Client: A leucine on one of the target's helices lies right under the binder's second helix, and I'd like to understand the site around it. The target is an ASCH domain-containing protein from Clostridium: MNHNMNLTEKYFRLLESGIKDIEVRLLDKKRSILKEGDTITFTNQNKEIVTKIIKISTFNSVIDLVDSVPLSRIGLSNLKSIATKEILDIYPKEKLNDHKILAIEIKKIST

The starting design is a 69-residue minibinder: SIEEIEEEIVDTRLMILELQEQIEEEKEKEGKETEEEKEERKKRIVQLEFKKDQLMKLLGVLLKKKAEQ

A model of the two together, with the target as the first chain:
């Protein structure tokens, strides 16, 4: 199955370069249907990158995520304190309390 | 390395202090507030307290890692 996701310019460029190969999202109803082997089409403006889901990991908290996942592969700071703040500035308390966090390892598809 | 962990501890403590200052500033706001403005201020305090709590948890993890070195 193919899924569509938008990325901001910063993260899209990191994916393009190969530095980023892990996507972080909240495990809500929309994301509950993601499965390993599915494809994700990442879009920024008029550009697309098609990827395959290699592995999905689930975390109970931001702290568990930043302690467990290589932060540069997500596109975050390598300093856990800064990466934690970056995530907390994106998601309010209610979202983080209501949802587990997905780390989605992806691989760009070559033709 | 122990030095990288100590740097992260310092950074984490500084972020916690900054958040505490922001919380105190929000609580000390005075003057005539509409009910809407008061409710928005309460929401901001809740988000700031949550961020501080998460960084305090990170600090605990870092301190444990330092002790294991």
């Amino acid at each position: 199955m193919n899924h569509n996701m938008n990325l901001t310019e910063k993260y899209f460029r990191l994916l393009e370069s190969g530095i980023k190969d892990i996507e972080v999202r909240l495990l809500d109803k929309k994301r509950s249907i993601l499965k390993e082997g599915d494809t994700i089409t990442f879009t920024n403006q008029n550009k697309e990158i098609v990827t395959k889901i290699i592995k999905i990991s689930t975390f109970n908290s931001v702290i568990d995520l930043v302690d467990s996942v290589p932060l540069s592969r997500i596109g975050l700071s390598n300093l856990k304190s800064i990466a934690t703040k970056e995530i907390l500035d994106i998601y309010p308390k209610e979202k983080l309390n209501d949802h587990k966090i997905l780390a989605i390892e992806i691989k760009k598809i070559s033709t | 390395s122990i030095e990288e962990i100590e740097e992260e501890i310092v950074d984490t403590r500084l972020m916690i202090l900054e958040l505490q200052e922001q919380i105190e500033e929000e609580k000390e706001k005075e003057g005539k507030e509409t009910e809407e403005e008061k409710e928005e201020r309460k929401k901001r305090i809740v988000q700031l307290e949550f961020k501080k709590d998460q960084l305090m948890k990170l600090l605990g993890v870092l301190l444990k890692k330092k002790a294991e070195q």

How do they meet?

Consultant: Nothing here comes from an assay; structures and binding effects alike are a model's predictions. Your leucine is target Leu88. The binder's second helix runs across it, reaching target Pro92 and Lys93 at one end and Asp67 at the other. The first helix lies against the target from Leu79 to Ile82.

Client: With the start as the working design, what does Gln47Asn do in the binder's second helix?

Consultant: It ranks far worse. Gln47 rests against target Pro92 and hydrogen bonds to Glu94 and the Lys93 backbone. With asparagine, the binder has no reliable placement. The amide is the same but sits one carbon closer to the helix, so it may fall short of those partners.

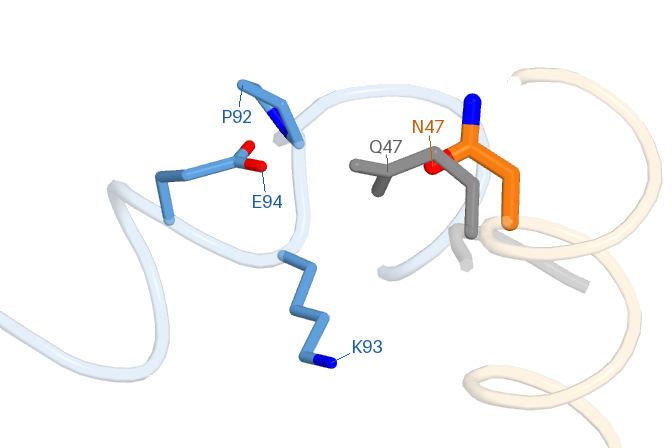
Gln47Asn, with the old side chain in gray, the new one in orange, and target Pro92, Lys93 and Glu94 in blue. Only one of the repeated predictions is pictured each time, with dashes for its possible hydrogen bonds; only those that persist from model to model count as bonds in the text.

Client: And Glu8Lys, in the first helix?

Consultant: Predicted binding is much weaker. Glu8 lies against target Leu79 and Lys80 and hydrogen bonds to the Lys80 backbone, while the variant's position is uncertain. Lysine's side chain cannot accept that bond, and its positive charge probably sits poorly beside Lys80.

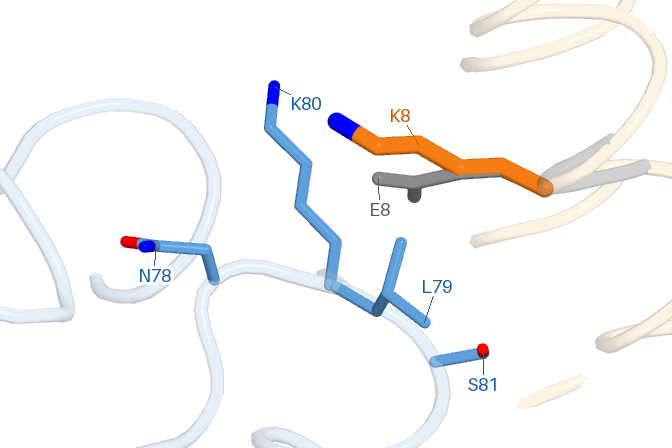
Glu8Lys overlaid on the earlier pose, beside target Leu79, Lys80 and Ser81.

Client: What about Glu8Ser + Phe50Glu?

Consultant: The calculation strongly disfavors the pair, and no dependable complex emerges. Serine may be too short to reach the target's Lys80 backbone. Glutamate puts a charge where the binder's Phe50 ring covers target Leu88, Lys93 and Leu96. Either mutation could be responsible.

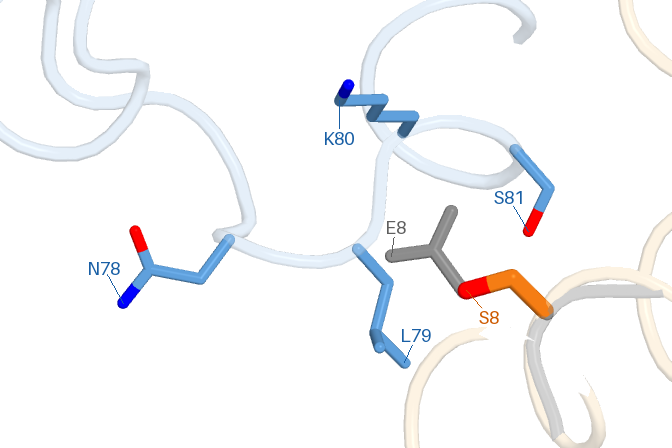
Glu8Ser overlaid on the earlier pose, with target Asn78 through Ser81.

Client: How does Lys51Glu + Leu58Phe fare?

Consultant: It underperforms badly in silico. Binder Lys51 touches target Leu88 and forms a salt bridge with Asp89, while binder Leu58 nestles among target Ile63, Lys80 and Ser81. The variant cannot be placed with confidence. Repulsion from Asp89 and crowding by the larger ring are both plausible causes.

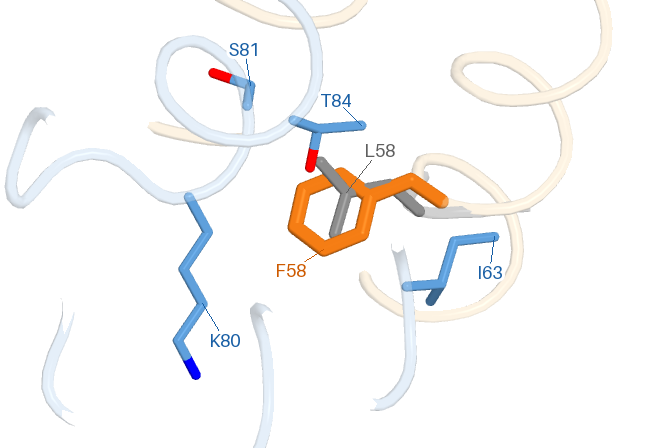
Leu58Phe among target Ile63, Lys80, Ser81 and Thr84.

Client: What happens with Gln47Ala?

Consultant: It is expected to be a weaker binder. A methyl group cannot make glutamine's hydrogen bonds to target Lys93 and Glu94, and the binding geometry is again unclear. That fits a need for polar reach, though the contacts don't explain why alanine costs less than asparagine.

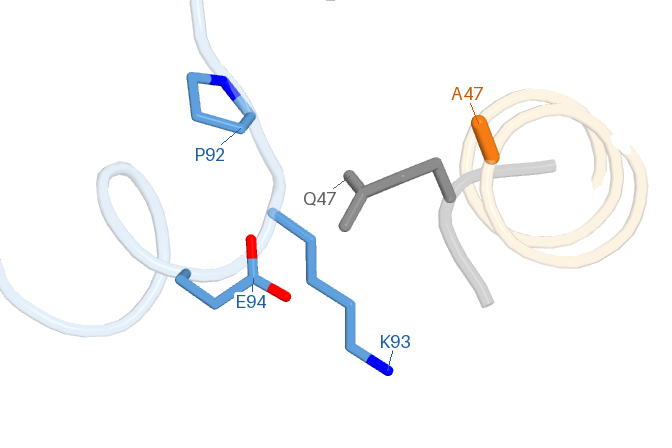
Gln47Ala beside target Pro92, Lys93 and Glu94.

Client: And Gln47Met + Lys57Glu?

Consultant: That ranks far worse, with no trustworthy pose. Methionine has the length of glutamine but lacks the amide that bonds to target Lys93 and Glu94. Binder Lys57 only grazes target Ile63, yet reversing its charge could also matter, so methionine can't take the blame alone.

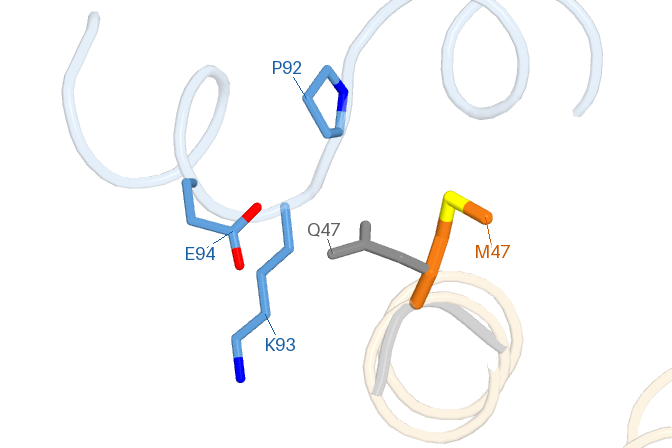
Gln47Met superimposed on the earlier pose, near target Pro92, Lys93 and Glu94.

Client: What does Thr12Tyr do?

Consultant: Predicted binding is far weaker. Thr12, on the binder's first helix, just brushes target Ser81, and the tyrosine variant finds no convincing fit. A position with little contact may still have no room for a large ring. The start remains the working design.

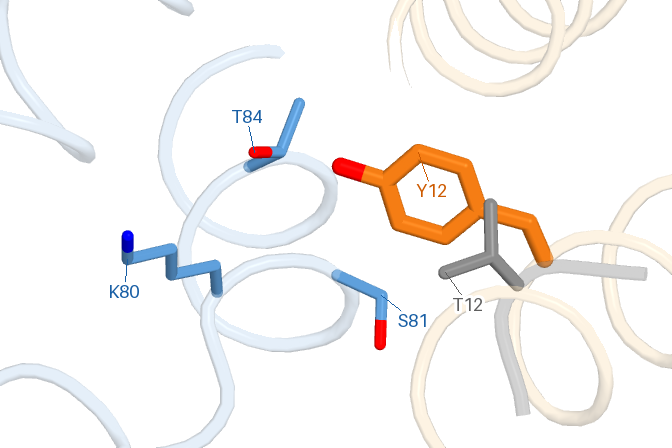
Thr12Tyr near target Lys80, Ser81 and Thr84.

Client: How about Glu8Asp + Lys51Gln?

Consultant: This pair is favored by the calculation and becomes the working design. Asp8 keeps the contacts with target Leu79 and Lys80 and adds hydrogen bonds to the backbone and side chain of Ser81. The shorter acid seems to suit this spot, where a loop enters a helix and backbone NH groups are typically exposed.

Gln51 stays against target Leu88, bonds to its backbone, and replaces the Asp89 salt bridge with a hydrogen bond. Elsewhere, binder Glu7 meets target Leu79, and binder Gln47 trades its bond to Glu94 for one to the Leu88 backbone. The round doesn't show which mutation matters more.

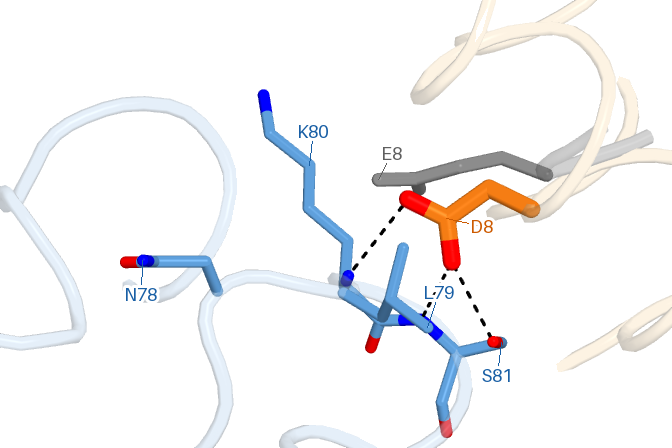
Glu8Asp with target Asn78, Leu79, Lys80 and Ser81.

Client: From there, what does Gln51Phe + Leu58Phe give?

Consultant: It is expected to be a much weaker binder, and its docking is unresolved. Phe51 cannot supply glutamine's hydrogen bonds to target Leu88 and Asp89, and Phe58 may overfill the space beside target Ile63. Both rounds with Leu58Phe fare poorly, but both also change binder position 51.

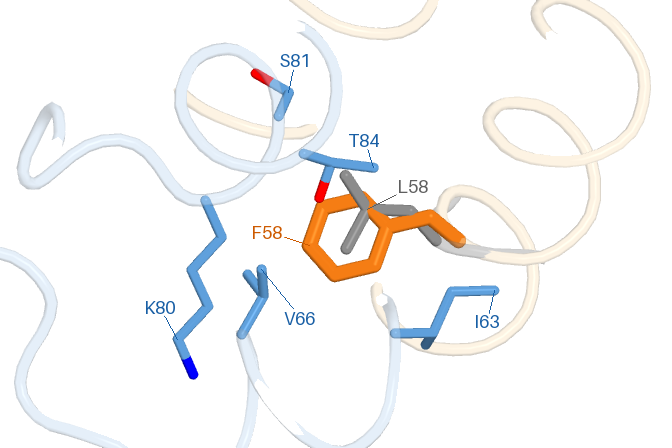
Leu58Phe with target Ile63, Val66, Lys80, Ser81 and Thr84.

Client: And Thr12Ser?

Consultant: It ranks about the same, so the working design keeps threonine. Serine skims target Ser81 just as threonine does, and binder Gln51 picks up contact with target Lys85. Threonine's methyl group apparently contributes little.

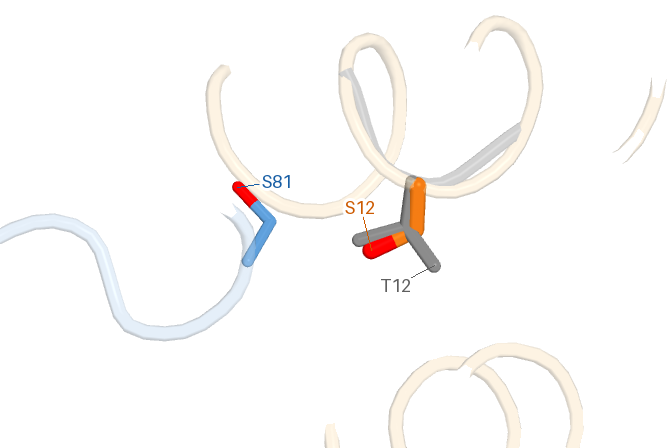
Thr12Ser next to target Ser81.

Client: What about Lys65Arg?

Consultant: It outperforms the working design in silico and is kept. Near the end of the second helix, arginine preserves the salt bridge to target Asp67, and binder Val61 now leans on Asp67 too. Lysine's close approach to the positive target Lys80 is absent in this model. Reduced repulsion might help, as might arginine's broad guanidinium group, which pairs well with carboxylates.

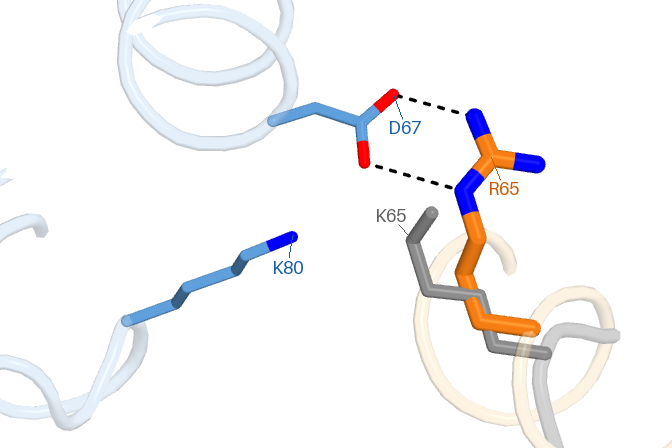
Lys65Arg with target Asp67 and Lys80.

Client: How does Met15Phe + Gln47Glu do?

Consultant: Predicted binding is stronger, and both mutations carry forward. On the first helix, Met15 touches target Ser81, Ile82 and Lys85; the ring retains Ser81 and Lys85. Glu47 keeps the contact with target Pro92 and the bond to the Lys93 backbone. It loses a bond that glutamine by now makes to the target's Tyr91 backbone, but settles against Lys93. Binder Leu58 also reaches target Thr84. An acid of glutamine's length plausibly suits the neighboring lysine, though the credit can't be divided.

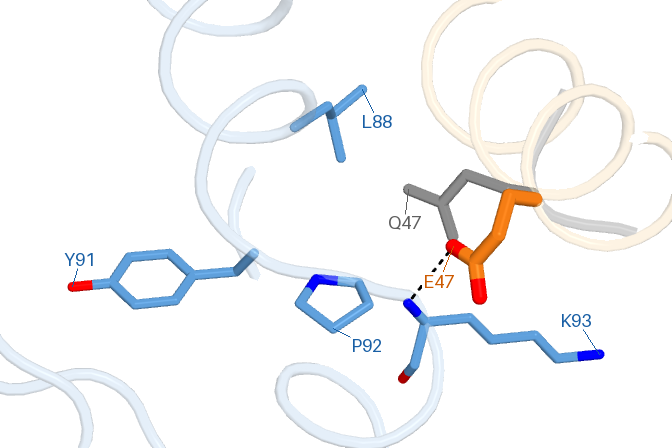
Gln47Glu with target Leu88, Tyr91, Pro92 and Lys93.

Client: What does Gln51Leu do?

Consultant: It is heavily disfavored by the calculation. Leucine sits against target Lys85 and Leu88, but the hydrogen bonds to Asp89 and the Leu88 backbone vanish. On the other helix, binder Asp8 loses its contact with target Leu79 and its bonds to Ser81. New packing, of binder Phe50 against target Leu88 and binder Leu55 against target Ser81, doesn't compensate. I infer that polar bonds at position 51 help align the whole binder.

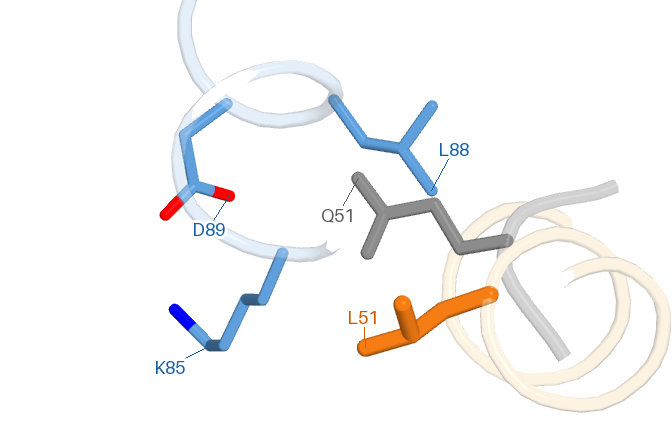
Gln51Leu beside target Lys85, Leu88 and Asp89.

Client: And Asp8Lys?

Consultant: It ranks far worse. Aspartate's hydrogen bonds to target Lys80 and Ser81 give way to a complex too uncertain to interpret. As with Glu8Lys, a positive side chain seems mismatched to a spot that offers hydrogen bond donors.

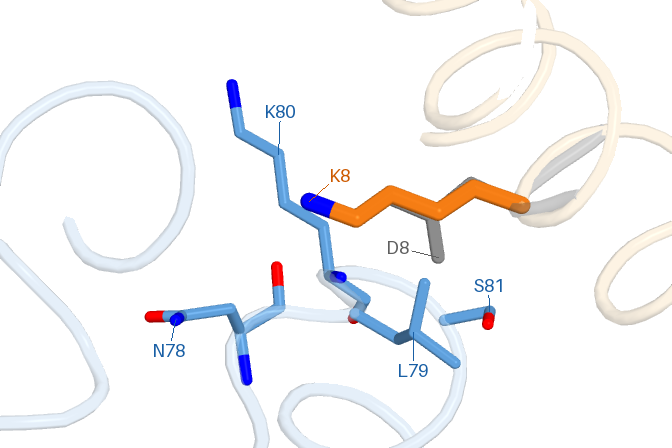
Asp8Lys overlaid on the earlier pose, with target Asn78 through Ser81.

Client: What comes of Asp8Gly + Leu58Ile?

Consultant: It underperforms by a wide margin in silico and has no well-defined placement. Glycine removes the side chain that bonds to target Lys80 and Ser81, and it can loosen a helix. Isoleucine branches closer to the backbone than leucine and may fit less well by target Ile63 and Thr84. Their effects can't be separated.

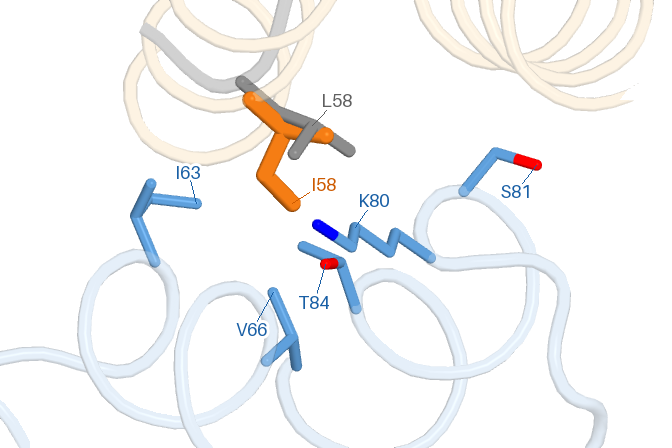
Leu58Ile superimposed on the earlier pose, among target Ile63, Val66, Lys80, Ser81 and Thr84.

Client: How about Asp11Met?

Consultant: It is expected to be a stronger binder and becomes the working design. Asp11, on the first helix, makes only glancing contact with target Leu79, Ser81 and Ile82. Methionine merely brushes Ser81, and binder Leu58 loses touch with target Thr84, so the contacts don't explain the gain. Methionine's greater tendency to form helices is one possibility.

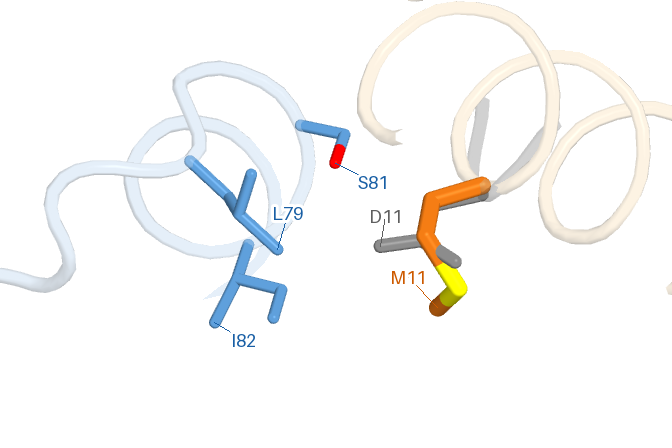
Asp11Met near target Leu79, Ser81 and Ile82.

Client: And Asp8Glu + Val61Met?

Consultant: Predicted binding is weaker, so neither is kept. Glu8 makes the same contacts with target Leu79, Lys80 and Ser81 as aspartate, and Met61 rests on target Asp67 as valine does. However, binder Glu7 leaves target Leu79, and binder Glu47 comes close to the likewise negative target Glu94. One or both longer side chains may nudge the binder out of position.

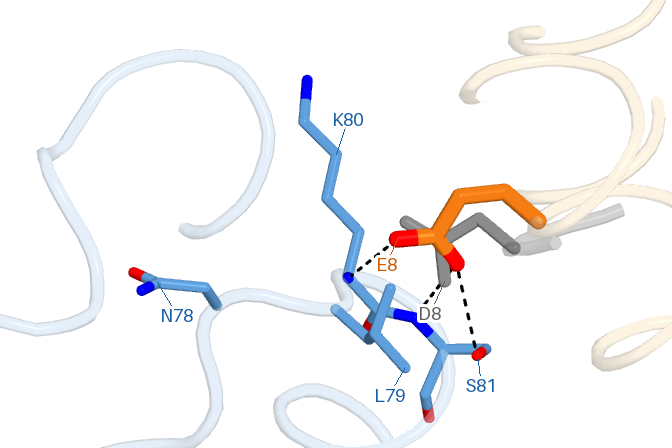
Asp8Glu with target Asn78, Leu79, Lys80 and Ser81.

Client: Which design comes out best overall?

Consultant: The one carrying Glu8Asp + Asp11Met + Met15Phe + Gln47Glu + Lys51Gln + Lys65Arg. It ranks far better than the start, and its interface is predicted with confidence. Its sequence is: SIEEIEEDIVMTRLFILELQEQIEEEKEKEGKETEEEKEERKKRIVELEFQKDQLMKLLGVLLKRKAEQ

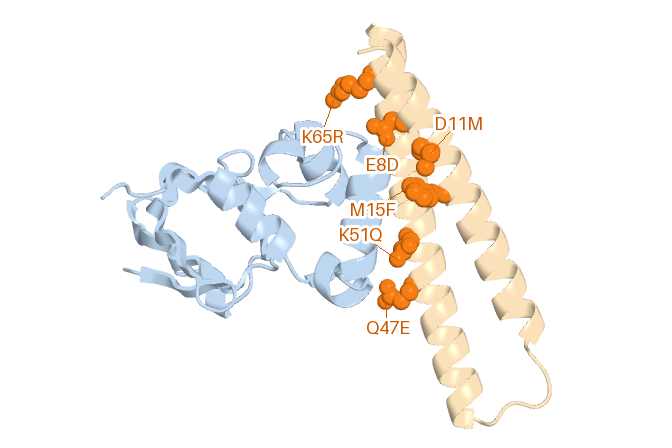
The whole final complex, with the target in pale blue, the binder in pale orange, and side chains that differ from the start as orange spheres.

Client: So what does this target want from a binder?

Consultant: The predictions favor polar anchors of suitable length around a packed center. At binder position 8 they favor an acid, probably aspartate, bonding to target Lys80 and Ser81. At 47 they favor glutamate or glutamine reaching the target's Lys93 backbone, and at 51 a hydrogen bond donor such as glutamine for target Leu88 and Asp89. Arginine is preferred at 65, paired with target Asp67. It sits near target Lys80 in the final model, so relief of repulsion is a doubtful explanation for that preference.

For packing, the favored design sets Phe15 against target Ser81, Ile82 and Lys85, Phe50 against target Lys93 and Leu96, and Leu58 against target Ile63, Lys80 and Ser81. Those binder positions change only in pairs, so their preferences are less certain. Binder Gln54 and Leu55 cover target Leu88 and Thr84 but are never varied. At the edge, methionine is favored over aspartate at binder position 11, and a small residue suits 12.

The predictions argue against lysine at 8, tyrosine at 12, a shortened side chain at 47, and a purely hydrophobic one at 51 that gives up hydrogen bonds for packing.